Engineer: The target is the copper chaperone CopZ from Actinomycetes.

Target sequence: MGQTVTRTFTVEGMHCASCGMLIDDALEDLDGVTSSATSLRAGQARVDLDPDRCTPDDVIAAIAEAGYTARLAPQ

Starting nanobody, numbered sequentially along the chain: QVQLQESGGGLVQAGGSLRLSCAASGNNFILYEDGWYRQAPGKERELVASIFGKHETDYADSVKGRFTISRDNAKNTVYLQMNSLKPEDTAVYYCAAIIVDLSAPSGDYDEDAEYWGQGTQVTVSS

Structure prediction before any mutation:
Amino acid sequence: MGQTVTRTFTVEGMHCASCGMLIDDALEDLDGVTSSATSLRAGQARVDLDPDRCTPDDVIAAIAEAGYTARLAPQ
Amino acid sequence: QVQLQESGGGLVQAGGSLRLSCAASGNNFILYEDGWYRQAPGKERELVASIFGKHETDYADSVKGRFTISRDNAKNTVYLQMNSLKPEDTAVYYCAAIIVDLSAPSGDYDEDAEYWGQGTQVTVSS
């Protein structure tokens, strides 16, 4: 029974809806990520993940591979 | 092209409820992120509520706990349920949608991705 937490990341460089879909697809392919919802309006991705299998750095790296810059949002 | 049409506005007494609808029509699109905005006379337009992803929502502090945004993807329709209405909620309410255009041959979506309705008046009397 895995534990899932929600982590919020700020994402720069998103200018269209396809940007958000690409990020969600990339993050949902990561081990330990159950879902991602990206808001273009807020410049943020809300990611549900198992912290034992997926770290914030893993998420940031996946977003970087998709072509965008991310950082873990405060708290 | 995508068109948005709001409905459900009107006059209501304080404490009452209204449900706004925003129907999106067009070909080959997906609703990606939707929102309700409002503009009172002499004020700037403000975000009231947004919905994105499967179930994620955000609300302005002034409406939190009273308003609920929802979306029916089968009908391409976004709703705003407004309860416990106050005179301060009086405004023209606008629906906005960010869409993915499935027919676009290349990927510049900034102007084509965001659409606005014409607005529906909500008036709350004391």
């Amino acid at each position: 029974m895995g534990q899932t937490v929600t982590r919020t990341f700020t994402v720069e460089g998103m200018h269209c809806a396809s940007c958000g879909m690409l990020i969600d697809d990339a993050l949902e392919d990561l081990d330990g990520v159950t879902s991602s919802a990206t808001s273009l309006r807020a410049g943020q991705a809300r990611v549900d993940l198992d912290p034992d299998r997926c770290t914030p750095d893993d998420v940031i790296a996946a977003i970087a591979e998709a072509g965008y810059t991310a950082r873990l949002a405060p708290q | 092209q995508v068109q948005l049409q709001e409905s459900g506005g009107g006059l209501v007494q304080a404490g009452g409820s209204l449900r706004l609808s925003c129907a999106a029509s067009g070909n080959n699109f997906i609703l990606y992120e939707d929102g309700w905005y409002r503009q009172a006379p002499g004020k700037e337009r403000e975000l009231v509520a947004s919905i994105f992803g499967k179930h994620e929502t955000d609300y302005a502090d002034s409406v939190k706990g009273r308003f609920t945004i929802s979306r029916d993807n089968a009908k391409n329709t976004v709703y705003l349920q407004m309860n416990s209405l106050k005179p301060e909620d009086t405004a023209v309410y606008y629906c906005a949608a960010i869409i993915v255009d499935l027919s676009a041959p290349s990927g510049d979506y900034d102007e084509d991705a965001e659409y606005w309705g014409q607005g529906t008046q909500v008036t709350v009397s004391s």

All structures and binding effects discussed here are computed, not measured.

Engineer: Step 1 makes Y32L, S50M and F52S in the nanobody. What happens?

Analyst: Predicted affinity is far lower, and the variant has no reliable placement on CopZ. In the starting design, Y32 in CDR1 rests against the target's helix at A17, G20 and M21. In CDR2, S50 hydrogen-bonds to target R41, while F52 covers A37, T38, S39 and R46. Losing both rings and crowding the serine's site could each hurt. The starting design remains the template.

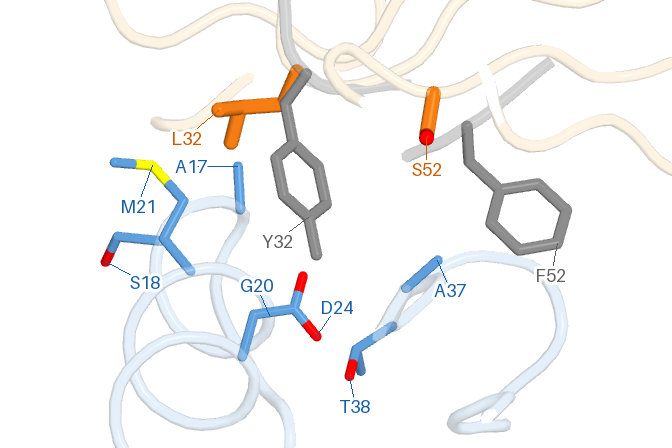
Y32L and F52S near target A17, M21, A37 and T38, with old side chains gray, new ones orange and target residues blue. These views use one predicted model apiece and draw its polar contacts as dashes; the text follows the consensus of the predictions, so the two can differ.

Engineer: Step 2 tries E56R, I99G and D110E. How does it compare?

Analyst: It has far lower predicted affinity and no dependable bound structure. The template's E56 forms a salt bridge with target R46, so arginine would set like charges side by side. In CDR3, I99 only grazes target A17 and D110 has no lasting contact, although glycine might loosen the loop. The causes can't be separated.

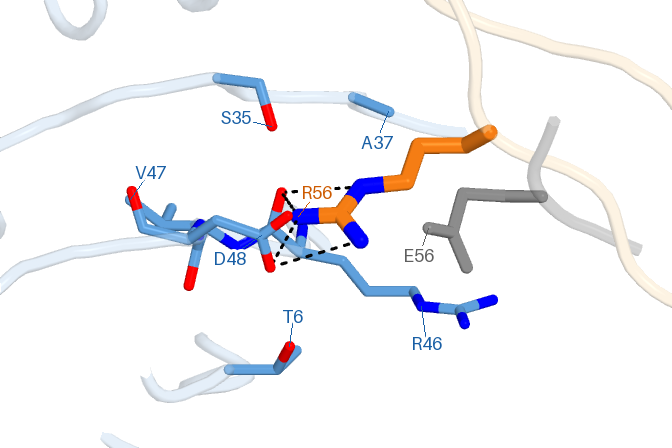
E56R beside target S35, A37, R46 and D48.

Engineer: What does Y109L do on its own in step 3?

Analyst: Predicted affinity is essentially unchanged. Y109 in CDR3 leans on target C16, and leucine gives up that contact at no evident cost, which suggests it contributes little. The template keeps its tyrosine.

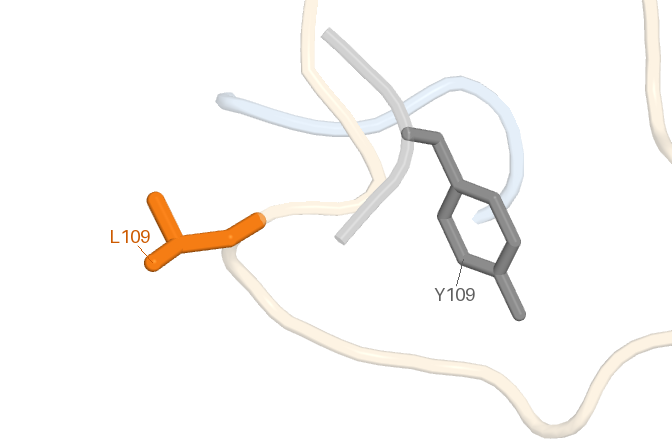
Y109L, with the old binder laid onto the new pose and no target residue close enough to draw.

Engineer: Step 4 is D110N. What follows?

Analyst: Predicted affinity is higher, and D110N enters the template. Neither side chain holds a contact with CopZ. Elsewhere, the binder's Y32 now reaches target L40, and its T57 backbone hydrogen-bonds to target R46. Removing a charge from the acidic CDR3 may help the nanobody settle, but the contacts offer no direct explanation.

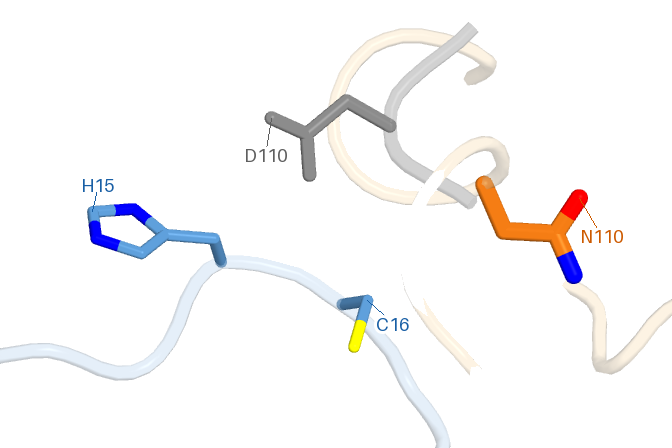
D110N near target H15 and C16.

Engineer: And E33K, S50G and V100I in step 5?

Analyst: These give far lower predicted affinity, with no trustworthy pose. E33 in CDR1 hydrogen-bonds to target S39 and the backbone of L40 and R41, and forms a salt bridge with R41. Lysine can't accept those hydrogen bonds and would repel the arginine, making it a plausible culprit. However, glycine also removes the bond from S50 to R41, and isoleucine enlarges the side chain facing target M21.

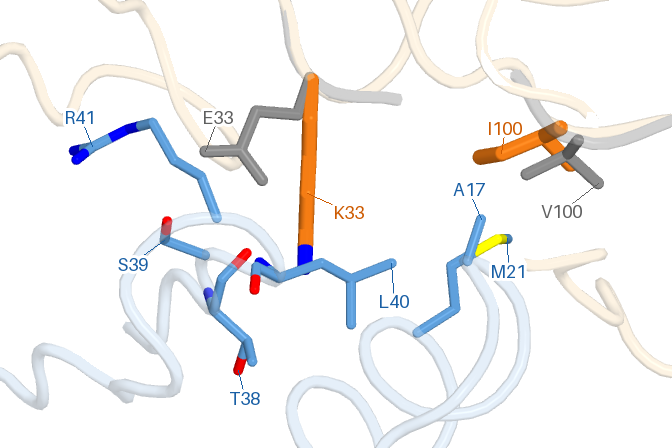
E33K and V100I, laid onto the earlier design's pose, near target M21, S39, L40 and R41.

Engineer: Step 6 pairs D108H with A113Y. Where does that land?

Analyst: Predicted affinity stays about level. Neither CDR3 position engages CopZ consistently in the template. Afterwards, histidine just brushes target C16 and tyrosine finds no partner, so both seem to sit at a tolerant margin. Neither is kept.

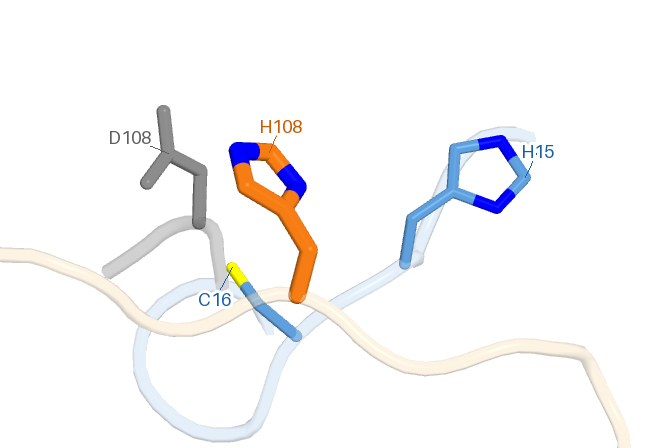
D108H near target H15 and C16.

Engineer: For step 7, what comes of Y32K, F52L and G53Y?

Analyst: The predicted affinity is much lower, and the complex is too uncertain to read new contacts from. Lysine would bring a charge to the largely nonpolar patch of target A17, G20, M21 and L40. Leucine lacks the flat face that F52 lays across the target's strand, and tyrosine adds bulk where G53 just meets target A37. Any of these could be responsible.

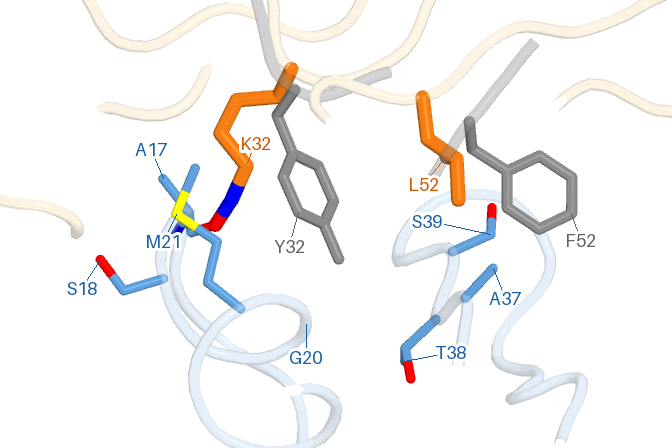
Y32K and F52L near target A17, M21, A37, T38 and S39.

Engineer: Step 8 combines S50M, F52L and G107Q. What is the result?

Analyst: No convincing pose emerges, and predicted affinity is far lower. G107 has no regular contact to lose, so suspicion falls on CDR2. Methionine lacks the hydroxyl that S50 offers target R41, and leucine again replaces the ring over target A37 to S39. Neither is tested alone.

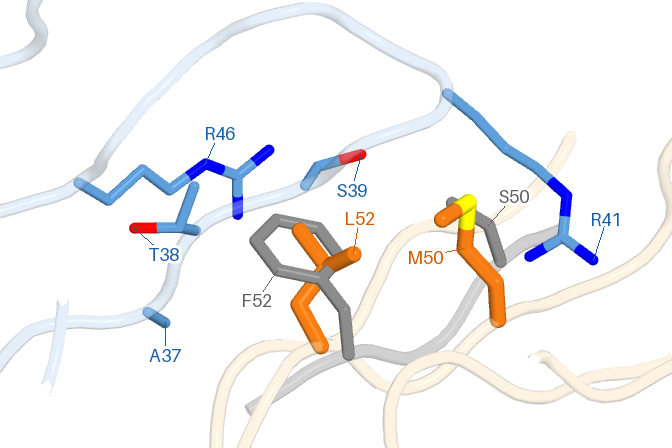
F52L and S50M facing target A37, T38, S39, R41 and R46.

Engineer: Step 9 takes D108H by itself. What does it show?

Analyst: There is no real change in predicted affinity. Neither aspartate nor histidine stays in touch with CopZ here, and the template is retained. Alongside step 6, this implies that A113Y also does little, and that removing an acid from CDR3 doesn't automatically help.

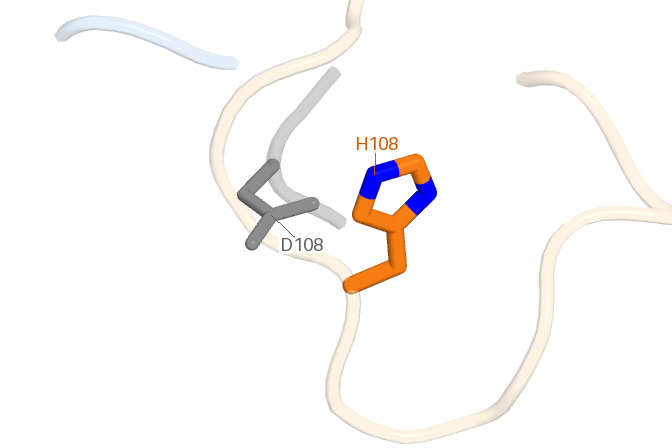
D108H, with the old binder laid onto the new pose and no target residue within drawing range.

Engineer: How do E33Q, F52I and I98V fare in step 10?

Analyst: Predicted affinity is far lower, without a credible binding position. Glutamine could keep some of E33's hydrogen bonds, but not its salt bridge to target R41. Isoleucine removes the ring at 52, and valine shortens the CDR3 side chain touching target L40. These look like conservative substitutions, but each alters an existing contact, and their costs may add up.

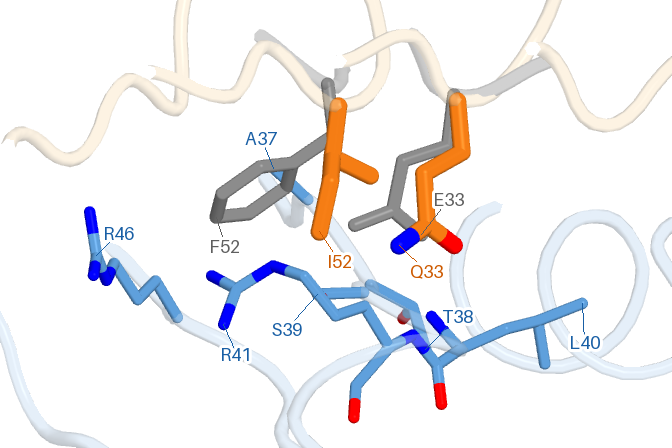
F52I and E33Q, laid onto the earlier design's pose, near target A37, S39, R41 and R46.

Engineer: Step 11 brings E56Y and A113F. What do they do?

Analyst: Together they give higher predicted affinity, and both join the template. E56 pairs with target R46 but also lies close to the like-charged D48. Tyrosine gives up the salt bridge, hydrogen-bonds to D48 and to S35's side chain and backbone, and lies against S36, A37, R46 and D48. A neutral ring with a hydroxyl probably suits this mixed-charge surface better.

F113 meets target R41, which alanine did not, so it may share the credit. Meanwhile, the binder's Y32 trades its bond to the T38 backbone for bonds to the target's D24 and T38 side chains, and T57 loses its bond to R46.

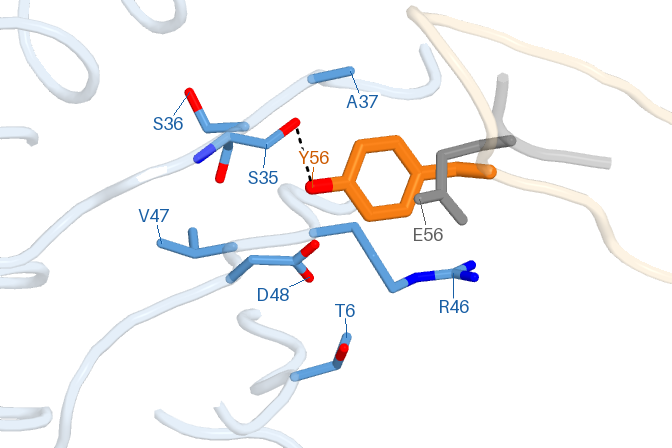
E56Y against target S35, S36, A37, R46 and D48.

Engineer: What about Y32D, Y56K and D108W in step 12?

Analyst: Predicted affinity ends up far lower, and the pose is unresolved. Aspartate at 32 would put a charge beside the target's nonpolar patch and acidic D24. Lysine at 56 might reach target D48, but it sacrifices the ring and sits near positive R46, as arginine would in step 2. Tryptophan's effect at 108, which only skims target C16, is unclear.

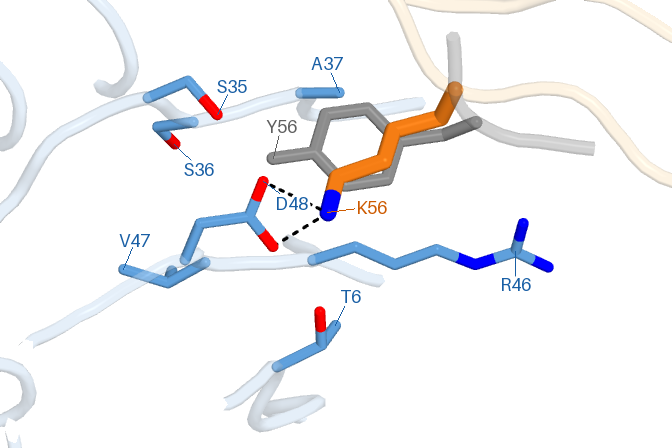
Y56K near target S35, A37, R46 and D48.

Engineer: Step 13 has Y32N, E33N and E111Y. What is predicted?

Analyst: Far lower affinity is predicted, with no well-defined complex. Asparagine at 32 is small and polar for the patch around target M21. At 33 it is uncharged and probably too short to maintain the network with target S39, L40 and R41. Replacing E111, which touches target H15, could contribute as well.

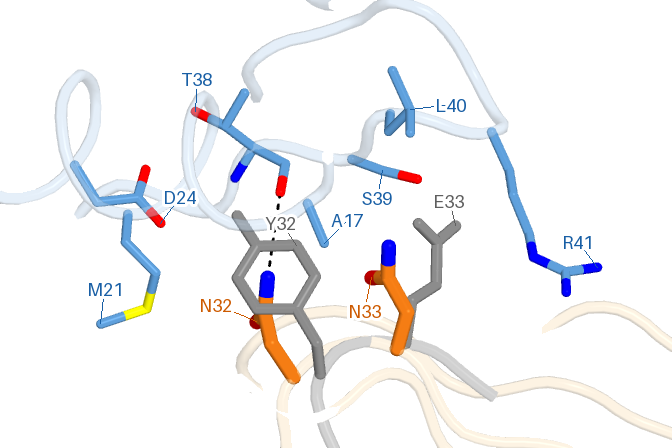
Y32N and E33N near target M21, D24, S39, L40 and R41.

Engineer: In step 14 the substitutions are E33T, S106T and Y109N. How do they turn out?

Analyst: The variant has much lower predicted affinity and can't be placed with any certainty. S106 has no persistent contact, and Y109 now only skirts target H15. That points toward E33T, since threonine has neither the reach nor the charge to pair with target R41, though the CDR3 substitutions can't be excluded.

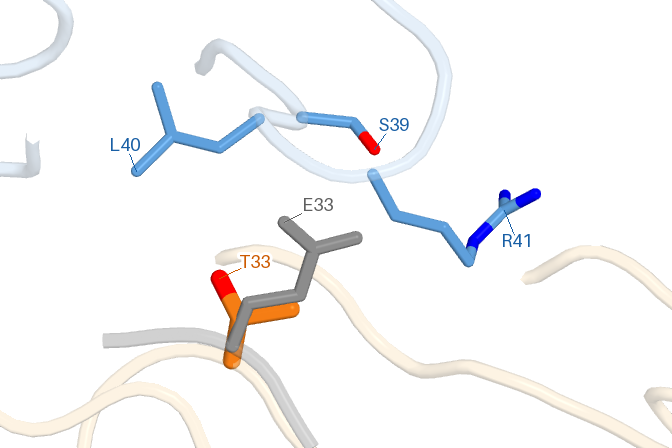
E33T, laid onto the earlier design's pose, beside target S39, L40 and R41.

Engineer: Step 15 is Y32L, V100I and D108E. What changes?

Analyst: Predicted affinity is far lower, although this time there is a pose to examine. L32 still touches target A17 and M21, but loses G20, L40 and the hydrogen bonds to D24 and T38. I100 moves from M21 to A17 and S18, and E108 leaves C16.

The binder's N110 and F113 pick up target C16 and A17, but its E33 loses the R41 salt bridge, and Y56 loses S36 and the bond to the S35 backbone. Altered shapes against the helix may be shifting the whole interface.

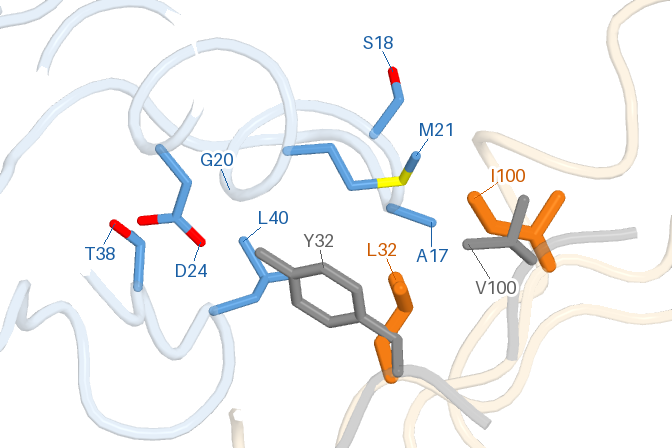
Y32L and V100I near target A17, S18, G20, M21 and L40.

Engineer: What happens with S50L, G53D and Y109S in step 16?

Analyst: They leave predicted affinity far lower and the binding mode undetermined. S50 sits against target R41 and hydrogen-bonds to it, whereas leucine is bulkier and has no hydroxyl. Aspartate at 53 adds size and charge near target A37. Position 109 tolerates leucine in step 3, so the CDR2 substitutions are the likelier cause.

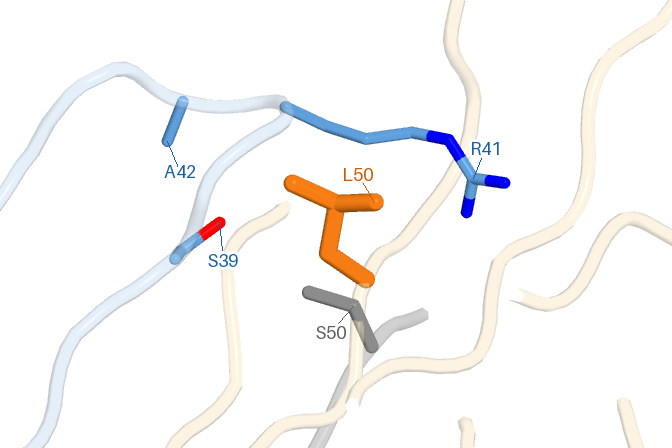
S50L beside target S39, R41 and A42.

Engineer: Step 17 changes only I99L. What is its effect?

Analyst: Predicted affinity is far lower, so I99 stays. Both side chains make only glancing contact with target A17, which doesn't explain so large an effect. Elsewhere, the binder's Y32 shifts its hydrogen bond to the T38 backbone and presses against that residue. E33 moves against R41 but loses the bond to its backbone, and framework L47 loses contact with R41. Isoleucine's branching may support the shape of CDR3 and so position the binder indirectly.

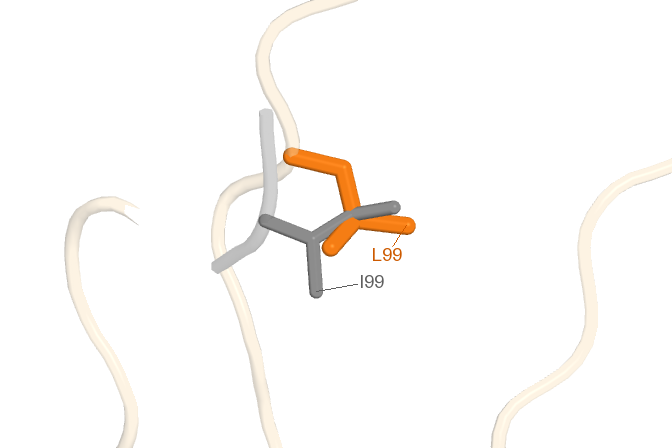
I99L, with no target residue near enough to draw.

Engineer: Step 18 introduces Y32F, G107P and E111D. How does it compare with the template?

Analyst: Its predicted affinity is higher, and all three are kept. F32 retains the contacts with target A17, G20, M21 and L40 while giving up the hydrogen bonds to D24 and T38, suggesting that the ring matters more than the hydroxyl. P107 lightly touches target S18 and may stiffen CDR3. D111 hydrogen-bonds to target H15, which E111 merely touched, and the N110 backbone gains a bond to H15's backbone. No substitution can be credited alone.

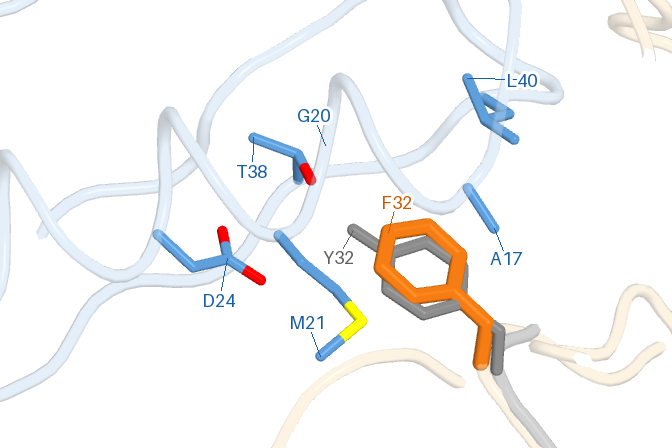
Y32F against target A17, G20, M21, D24, T38 and L40.

Engineer: Which design is best overall?

Analyst: The one from step 18, carrying Y32F, E56Y, G107P, D110N, E111D and A113F. Its predicted affinity is far higher than the starting design's, though confidence in the modelled interface is moderate.

Its sequence is: QVQLQESGGGLVQAGGSLRLSCAASGNNFILFEDGWYRQAPGKERELVASIFGKHYTDYADSVKGRFTISRDNAKNTVYLQMNSLKPEDTAVYYCAAIIVDLSAPSPDYNDDFEYWGQGTQVTVSS

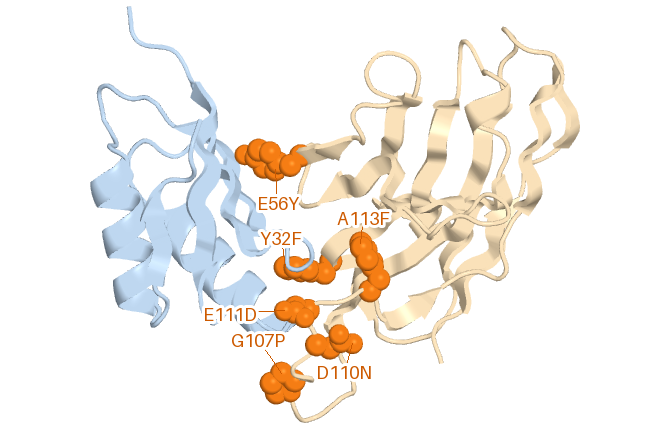
The whole final complex, with the target pale blue, the binder pale orange and side chains that differ from the start as orange spheres.

Engineer: So what does CopZ want from a binder?

Analyst: The predictions favor aromatic rings at binder position 32, against the helix around target M21, and at 52, across the strand from A37 to S39. At 56 they favor tyrosine, which covers the strands and hydrogen-bonds to target S35 and D48. Target R41 appears to be an anchor, served by the binder's acidic E33 and D58, small polar S50, and nonpolar L47 and F113. D58 also pairs with target R46.

In CDR3, they favor I98 and V100 against target L40 and M21, isoleucine at 99, and neutral N110 with short, acidic D111 beside target H15. Binder positions 108 and 109 look more forgiving.

The predictions argue against leucine at 99, losing the rings at 32 or 52, replacing E33 or S50, and placing a positive charge at 56. Only the first of these is isolated; the others are inferred from combined substitutions.